# An antibody Fv against the sulfurtransferase subunit TusB

The site on TusB, a sulfurtransferase complex subunit from Gammaproteobacteria, mixes positively charged side chains with nonpolar patches and exposed backbone. A binder must cover the nonpolar surface while supplying partners for the polar groups it buries. Nothing here was assayed: every structure and every effect on binding is a model's prediction.

Target sequence: MTGRVHVLSKAPDHPRHQRCLTMLGPGDTLVLTATALKRLAHREPLDGVQAGRILALTEAPENLTLPPGCTAITHAAFVEQVLTAHQPVFW

Starting Fv: VH: EVQLVESGGGLVQPGGSLRLSCVASGFTFSGYDMNWVRQAPGKGLEWLSYIKANIGLTYYADSVKGRFTISRDNAKNSMYLQMNSLRAEDTAVYYCVRESLYGGGSDDPSGFDSWGQGTLVTVSS VL: DIVMTQSPLSLPVTPGEPASISCRSSQSLDDDDVDYLDWYLQKPGQSPQLLIYLVSNRASGVPDRFSGSGSGTDFTLKISRVEAEDVGVYYCMQDQLPLTFGQGTRLEIK

The predicted pose of the binder on its target:
């Protein structure tokens, strides 16, 4: 990965949620849990997200269907493949 | 008045298929996330599947994954549940459920705020 | 999956008396300082209806005698003075994927 990794745990009304979204660029990766994706307001982030990809953390990727630009990743794979290779920003 | 009306239930043999429909009225259907919940006779509630309003996000419970498919047609104000490879344990009343618009605040409306009357699916073994 | 455990499973109550229902989750429901726990009532022969959302907020039209409290893993629904129309099965629910319900508490008039 050449861009930054942003890990967003904050609910949509939290100030850091909006700040995270404004800091994203086209080479960046946004990481959310599948539950966090579910909770996003319908006017929110996938409409305006500038990240090059979105990762949905889930232990059950086969239970989840995602829109284009989103892929599922297990927690173990996220730790092994993302956190060890890049210093993420946690919001 | 918010209304959700399920249809398509009935008697089916194991291994068969049914398609449930839910027709919505009284609100802007395309703006709401939707769910299916079932209740086997004399039993509790079981959440089955979720479909988000504005993106292609769906999620399935393990009990139905790979057999059931949730979909929506916003032009027809309708949600569907395609049920394949039915089993006796799928016998239940199936509810169409609307999720409140959640704005992220602790006082904002949340939860399953509207439920249909349910449609009975019976899978005879 | 988060297991939701309710107690008691059966609750006979004299009209006019208080009732209390416990719901416990197998892991914390707190997500960014919000506990995502709802309560539903299913009256005999009816579809479930939302009573309480986000632990303590009454849904539209729900009387003041219903209140919710709790945090983390322990949550409580209270009815200050049970009326005959409160008979039914009460369910708690958590909304992390996959969503799960408690097994239900049947409230009956004795």

The prefixes H: and L: mark the binder's heavy and light chains, and unprefixed residues belong to the target. Numbering is sequential along each chain and follows no antibody scheme.

In the starting model, CDR-H2 lies against the target's Leu37–His42 helix and neighbouring loop, with backbone hydrogen bonds from H:Thr58 to Thr65 and from the framework's H:Tyr60 to Asn63. H:Glu99, L:Asp31 and L:Asp95 form salt bridges with Lys38 or Arg39. Each candidate is built on the best design so far and compared with it, and its mutations carry forward only if it improves on that design.

## CDR-H2 and the CDR3 loops

Candidate 1 combines H:N54G and H:L57H, and its predicted binding outlook is strongly negative. H:Asn54 originally rests against His42, and H:Leu57 against Leu37 and Leu64. The variant cannot be placed reliably, so its contacts are unknown, but glycine removes a side chain and histidine brings polarity to a hydrophobic patch.

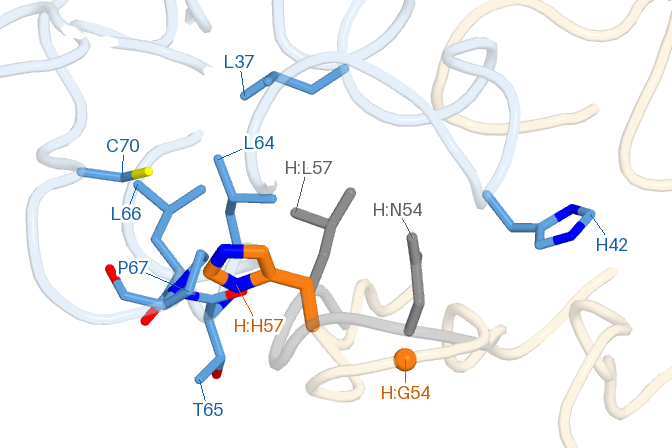
H:L57H and H:N54G overlaid on the earlier pose near Leu37, His42 and Leu64, with old side chains gray, new ones orange and target residues blue. Each close-up shows one of several predicted models, with close polar atoms joined by dashes; a bond that most other predictions lack is treated as absent in the text.

Assuming the binder acquires H:Y59I and H:E99Q, the complex is predicted to be far less stable. No dependable pose emerges. The pair removes both the ring lying against Asn63 and Leu64 and the charge paired with Lys38, and either loss could be responsible.

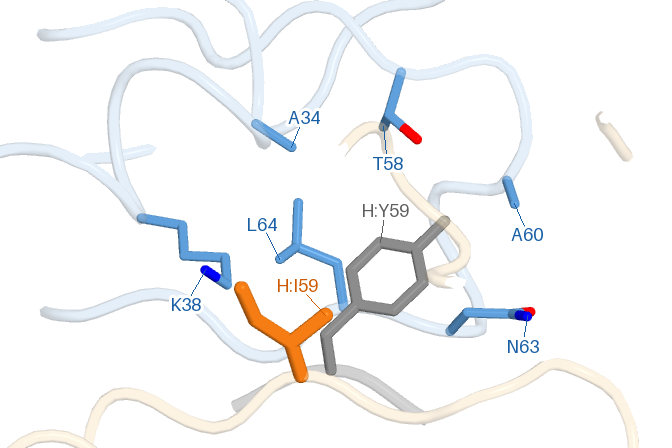
H:Y59I overlaid on the earlier pose near Asn63 and Leu64.

The binder bearing H:Y59D and L:L99Q falls far short of the best design so far in predicted binding. Its position on the target is uncertain. L:Leu99 only grazes Lys38 beforehand, so a small, charged aspartate replacing the ring beside Leu64 is the more obvious suspect.

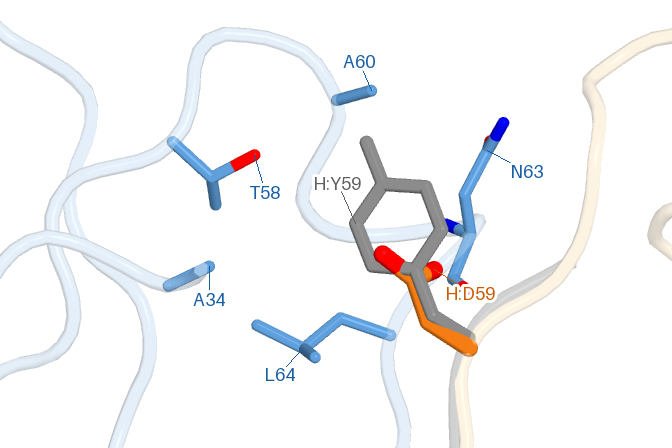
H:Y59D overlaid on the earlier pose near Asn63 and Leu64.

The variant with H:G56L and H:L101Y is predicted to bind more tightly. H:Gly56 merely skims Thr65 to Pro67, whereas leucine settles against Pro67. H:Tyr101 turns a marginal contact with His42 into packing against Ala41 and His42, and H:Lys52 gains contact with Lys38. Both larger side chains plausibly fill vacant space, and both carry forward.

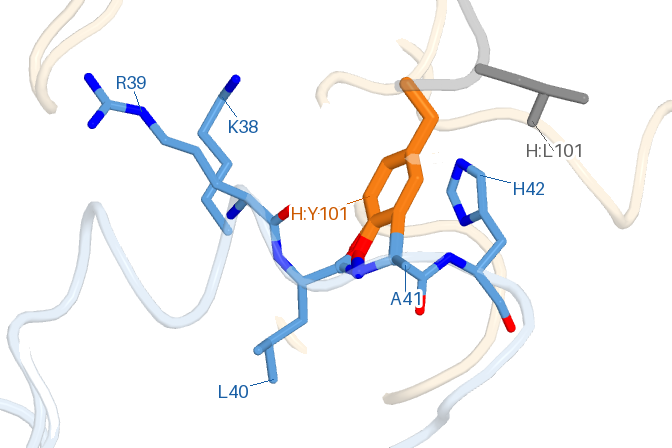
H:L101Y beside Ala41 and His42.

## The basic helix and the Asn63–Pro67 loop

For H:D33H with L:D95Q, the computed binding outlook is strongly negative. No reliable complex is obtained. L:Asp95 had formed a salt bridge with Arg39, while H:Asp33 lay at the edge of Lys38 and His42. Removing two negative charges probably suits this basic helix poorly.

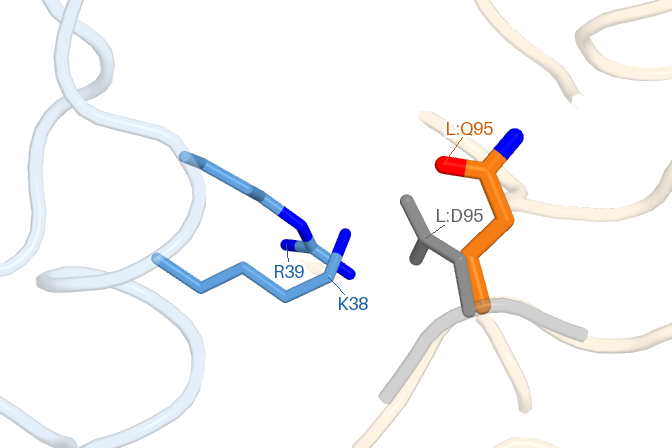
L:D95Q overlaid on the earlier pose near Lys38 and Arg39.

If the binder takes on H:T58L and H:Y59Q, the modelled complex is much less stable. The pose is unresolved. Leucine lacks the hydroxyl with which H:Thr58 bonds to Thr65, and glutamine offers Asn63 and Leu64 no flat ring, so adjacent contacts with the loop are altered together.

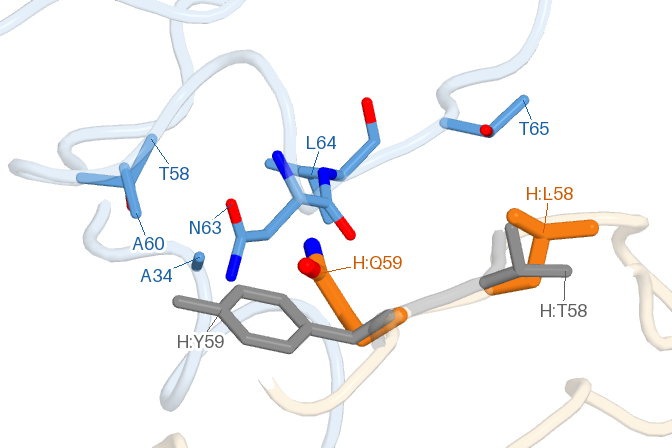
H:T58L and H:Y59Q overlaid on the earlier pose near Asn63, Leu64 and Thr65.

A binder carrying H:L57H and H:Y59F greatly underperforms the best design so far in the prediction. Again the model settles on no trustworthy arrangement. Histidine replaces a leucine that touches Leu37, Leu64 and Leu66, which could explain the result even though phenylalanine preserves a ring at H:59.

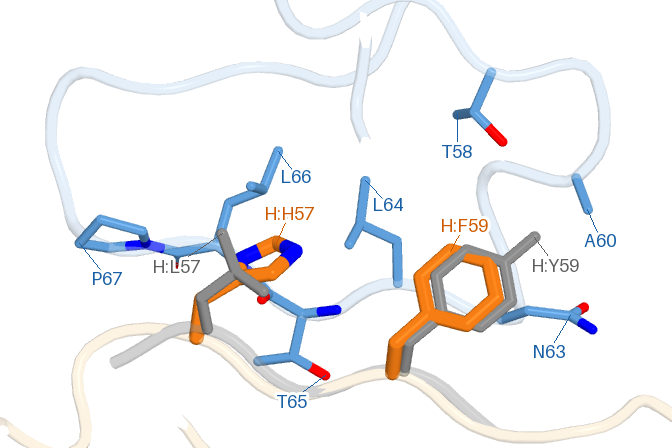
H:L57H and H:Y59F overlaid on the earlier pose near Asn63, Leu64 and Leu66.

Taken together, H:L57F and H:G103S are expected to tighten binding. H:Phe57 keeps all three leucine contacts and also reaches Lys38, while H:Leu56 gains Thr65 and H:Lys65 gains Asn63. H:Ser103 makes no consistent contact, where glycine had brushed Arg43. A fuller fit of the hydrophobic patch is the likelier explanation, though the mutations are not separated. Both are kept.

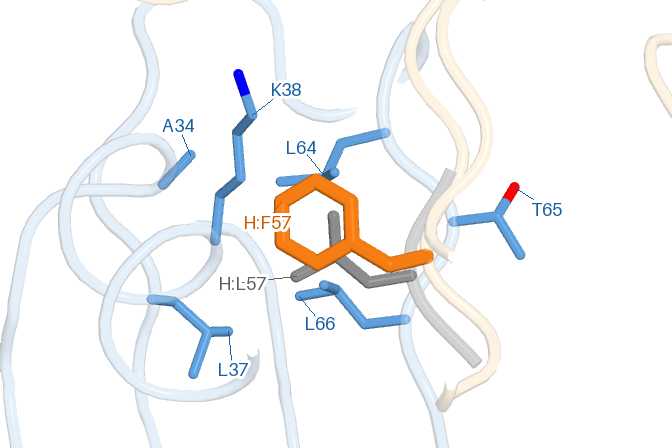
H:L57F among Leu37, Lys38, Leu64 and Leu66.

Candidate 9 pairs H:T58L with L:Q96I, and its predicted outlook is sharply negative. H:Leu58 retains the backbone bond to Thr65 but trades the side-chain hydrogen bond for packing. L:Ile96 only grazes Thr35 and Arg39, whereas glutamine sat against Thr35. Elsewhere, H:Tyr50 and H:Lys52 gain bonds to the helix backbone, but H:Lys52 and H:Ile55 lose packing, so the new bonds evidently do not compensate.

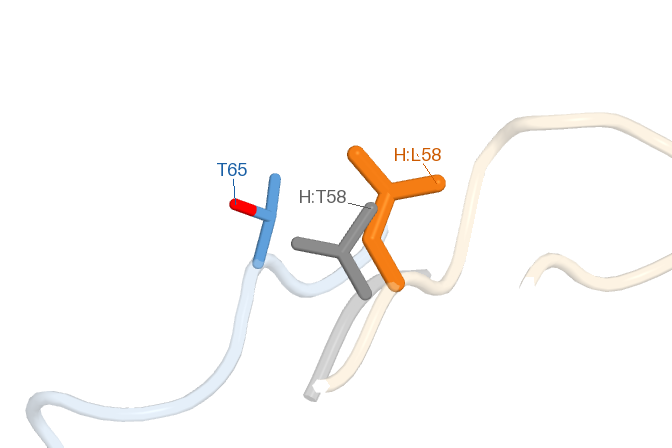
H:T58L beside Thr65.

With H:L56I and H:Y59D, the complex is expected to be far less stable. The model gives no credible placement. Isoleucine changes the shape of a side chain spanning Thr65, Leu66 and Pro67. Aspartate replaces a tyrosine that by now hydrogen-bonds to the target's Thr58 as well as covering Asn63 and Leu64.

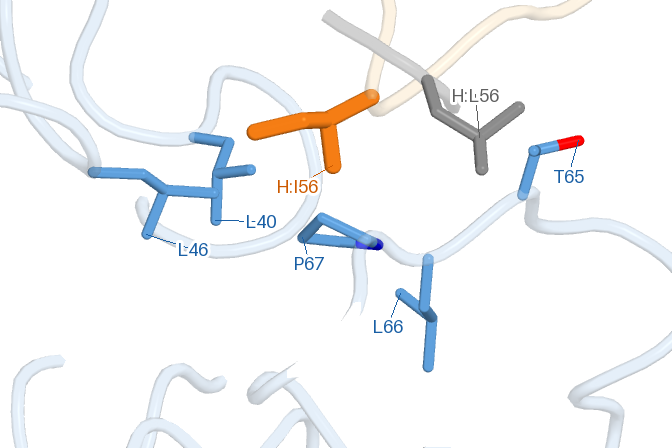
H:L56I near Thr65, Leu66 and Pro67.

## The leucine patch and the surface around Ala41

The binder bearing H:F57Y and L:Y36W is predicted to perform far below the best design so far. H:Tyr57 gains a hydrogen bond to the Ala34 backbone but loses Leu64. L:Trp36 lies against Arg39 as tyrosine did, while H:Lys52 loses Ala41 and L:Asp32 loses Ala11. The new hydroxyl may cost more to bury than its bond repays.

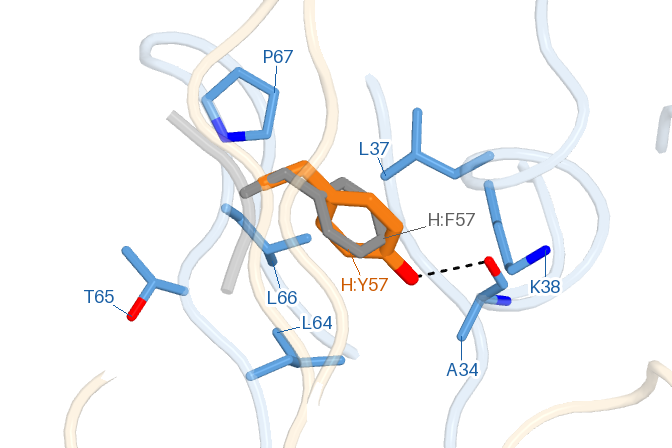
H:F57Y near Ala34, Leu37, Lys38 and Leu64.

The H:K52S and H:F57L variant is predicted to bind much less tightly. H:Lys52 had bonded to the Lys38 backbone and lain against Lys38 and Ala41, whereas serine makes no lasting contact. H:Leu57 gives up Leu64, and H:Leu56 loses Thr65. Both replacements appear too small for their spaces.

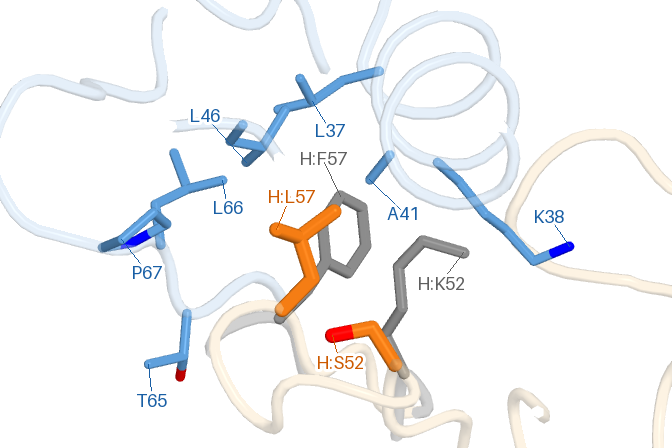
H:F57L and H:K52S near Leu37, Lys38, Ala41 and Leu66.

For H:K52L with L:Q96D, the modelled binding outlook is strongly negative. H:Leu52 keeps Ala41 but loses both the hydrogen bond and the packing at Lys38. L:Asp96 stays against Thr35 and adds a hydrogen bond to it, while L:Asp32 loses Ala11. Leucine may lack the reach needed to span the helix face.

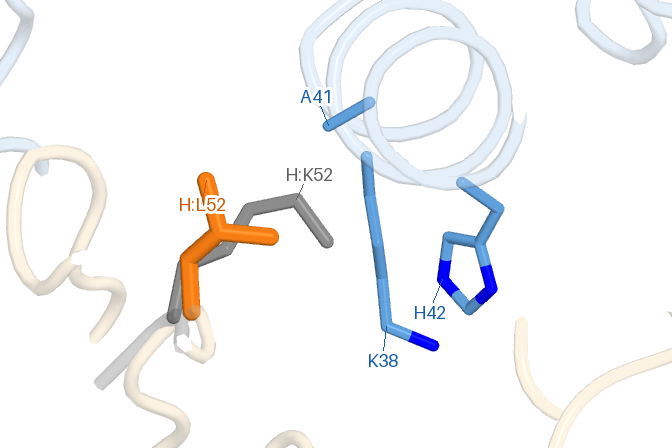
H:K52L near Lys38, Ala41 and His42.

Assuming the binder acquires H:F57L and H:Y101L, the computed complex is less stable. H:Leu57 holds Leu37 and Leu64 but loses Lys38 and Leu66, while H:Leu101 still meets His42. Several hydrogen bonds appear elsewhere, but contacts with Ala41 and Ala11 vanish. The milder decline than in candidate 12, which shares H:F57L, suggests that serine at H:52 costs more than leucine at H:101.

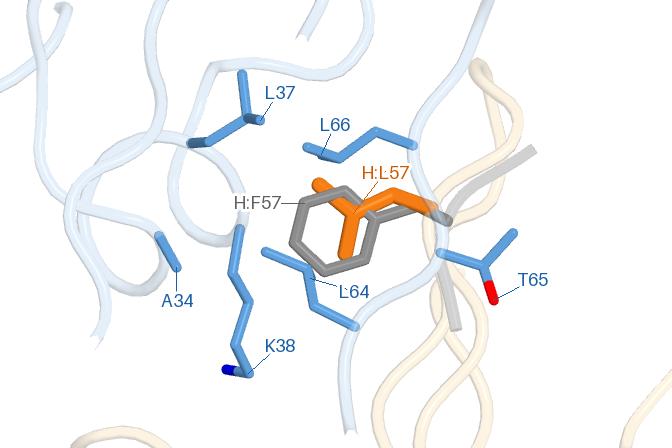
H:F57L near Leu37, Lys38, Leu64 and Leu66.

The binder bearing H:K52M and H:T58I outperforms the best design so far in predicted binding. H:Met52 loses lysine's hydrogen bond but keeps both Lys38 and Ala41. H:Ile58 retains the backbone bond to Thr65 and loses the side-chain one, so the contacts alone do not explain the gain. Methionine may help by preserving reach without placing a positive charge beside a basic helix. Isoleucine, β-branched like threonine and unlike leucine, may favor the extended backbone. Both mutations carry forward.

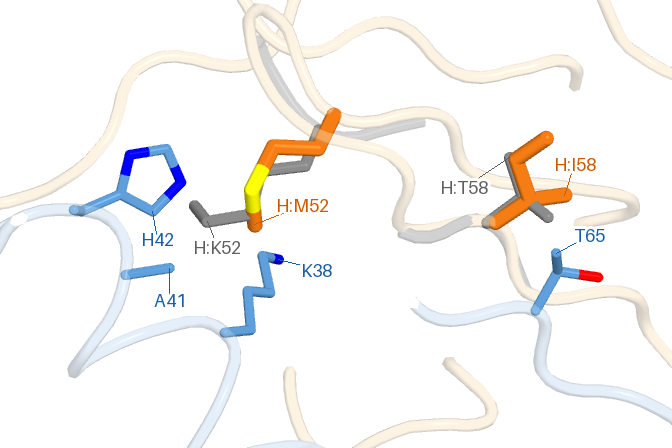
H:K52M and H:T58I near Lys38, Ala41 and Thr65.

Taken together, H:F57Y and L:L97M are expected to weaken binding greatly. H:Tyr57 again bonds to the Ala34 backbone, this time keeping every contact of phenylalanine. L:Met97 preserves the backbone bond to Thr35 and adds contact with Lys38. However, H:Leu56 loses Thr65 and Leu66. Both H:Tyr57 candidates lose packing somewhere, suggesting that the hydroxyl disturbs the fit.

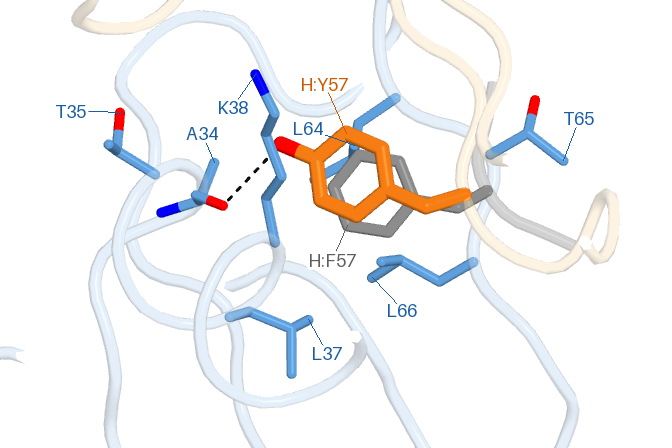
H:F57Y near Ala34, Leu37, Leu64 and Leu66.

Candidate 17 introduces H:M52V and H:F57I, with a sharply negative predicted outlook. Valine makes no persistent contact where methionine touched Lys38 and Ala41, and isoleucine keeps only Leu37 and Leu66. H:Lys65 gains a bond to Asn63, but H:Asp33 loses its bond to His42, H:Ile55 loses Leu46, and H:Leu56 loses Thr65. These shorter side chains probably leave the interface underfilled.

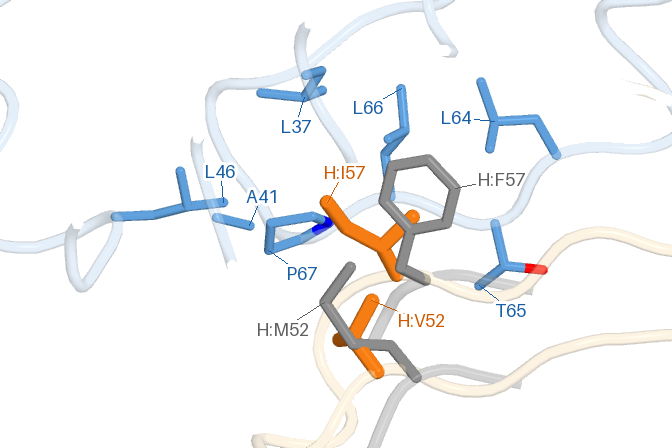
H:F57I and H:M52V near Leu37, Ala41, Leu64 and Leu66.

If the binder takes on H:L56G and H:Y101L, the complex is predicted to be less stable. H:Gly56 only skims the Thr65–Pro67 stretch that leucine covered, and H:Leu101 has no stable contact where tyrosine met His42. This reversal of candidate 4 supports the value of the pair without dividing the credit between them.

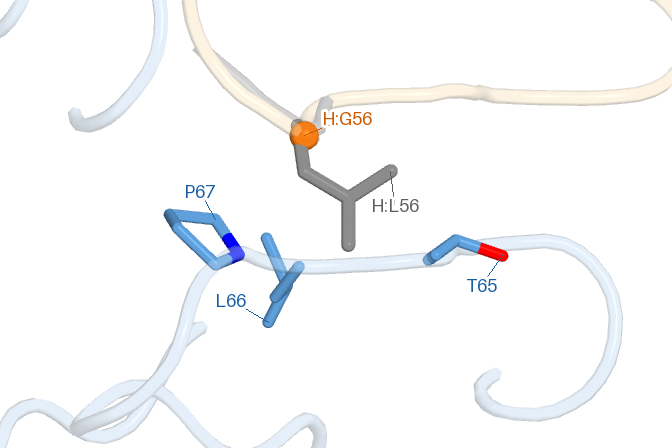
H:L56G beside Thr65, Leu66 and Pro67.

## The complete interface

The best design overall is candidate 15, carrying H:K52M, H:G56L, H:L57F, H:T58I, H:L101Y and H:G103S. It is predicted to bind far better than the starting Fv, with a confidently modelled interface.

Final Fv: VH: EVQLVESGGGLVQPGGSLRLSCVASGFTFSGYDMNWVRQAPGKGLEWLSYIMANILFIYYADSVKGRFTISRDNAKNSMYLQMNSLRAEDTAVYYCVRESYYSGGSDDPSGFDSWGQGTLVTVSS VL: DIVMTQSPLSLPVTPGEPASISCRSSQSLDDDDVDYLDWYLQKPGQSPQLLIYLVSNRASGVPDRFSGSGSGTDFTLKISRVEAEDVGVYYCMQDQLPLTFGQGTRLEIK

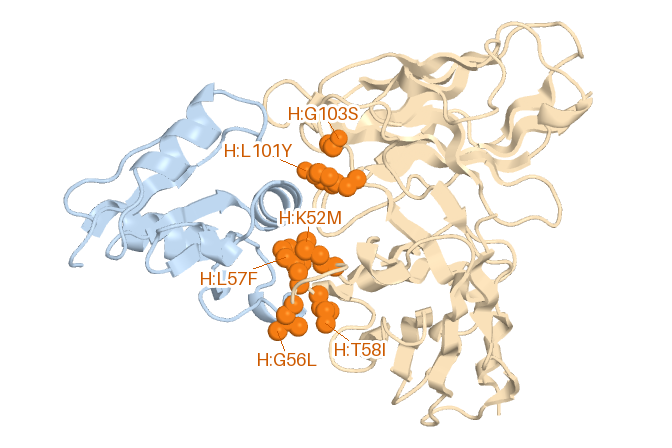
The final complex, with the target pale blue, the binder pale orange and side chains that differ from the start shown as orange spheres.

## What TusB wants from a binder

Because mutations come in pairs, preferences at single positions remain inferences. The predictions favor substantial nonpolar side chains in CDR-H2: phenylalanine at H:57 against Leu37, Lys38, Leu64 and Leu66, leucine at H:56 along Thr65–Pro67, and long, flexible methionine at H:52 across Lys38 and Ala41. They also favor tyrosine at H:101 against His42.

Along the target's loop, the favored arrangement keeps the backbone bonds from H:58 and H:Tyr60, a β-branched residue at H:58, and tyrosine at H:59. Around the helix, it keeps H:Glu99 paired with Lys38, L:Asp31 and L:Asp95 with Arg39, and H:Asp33 with His42.

The predictions argue against short side chains at H:52, polar or smaller ones at H:57, leucine at H:58, replacement of H:Tyr59, and removal of the acids facing the helix. They favor preserving close packing over adding a hydrogen bond at its expense.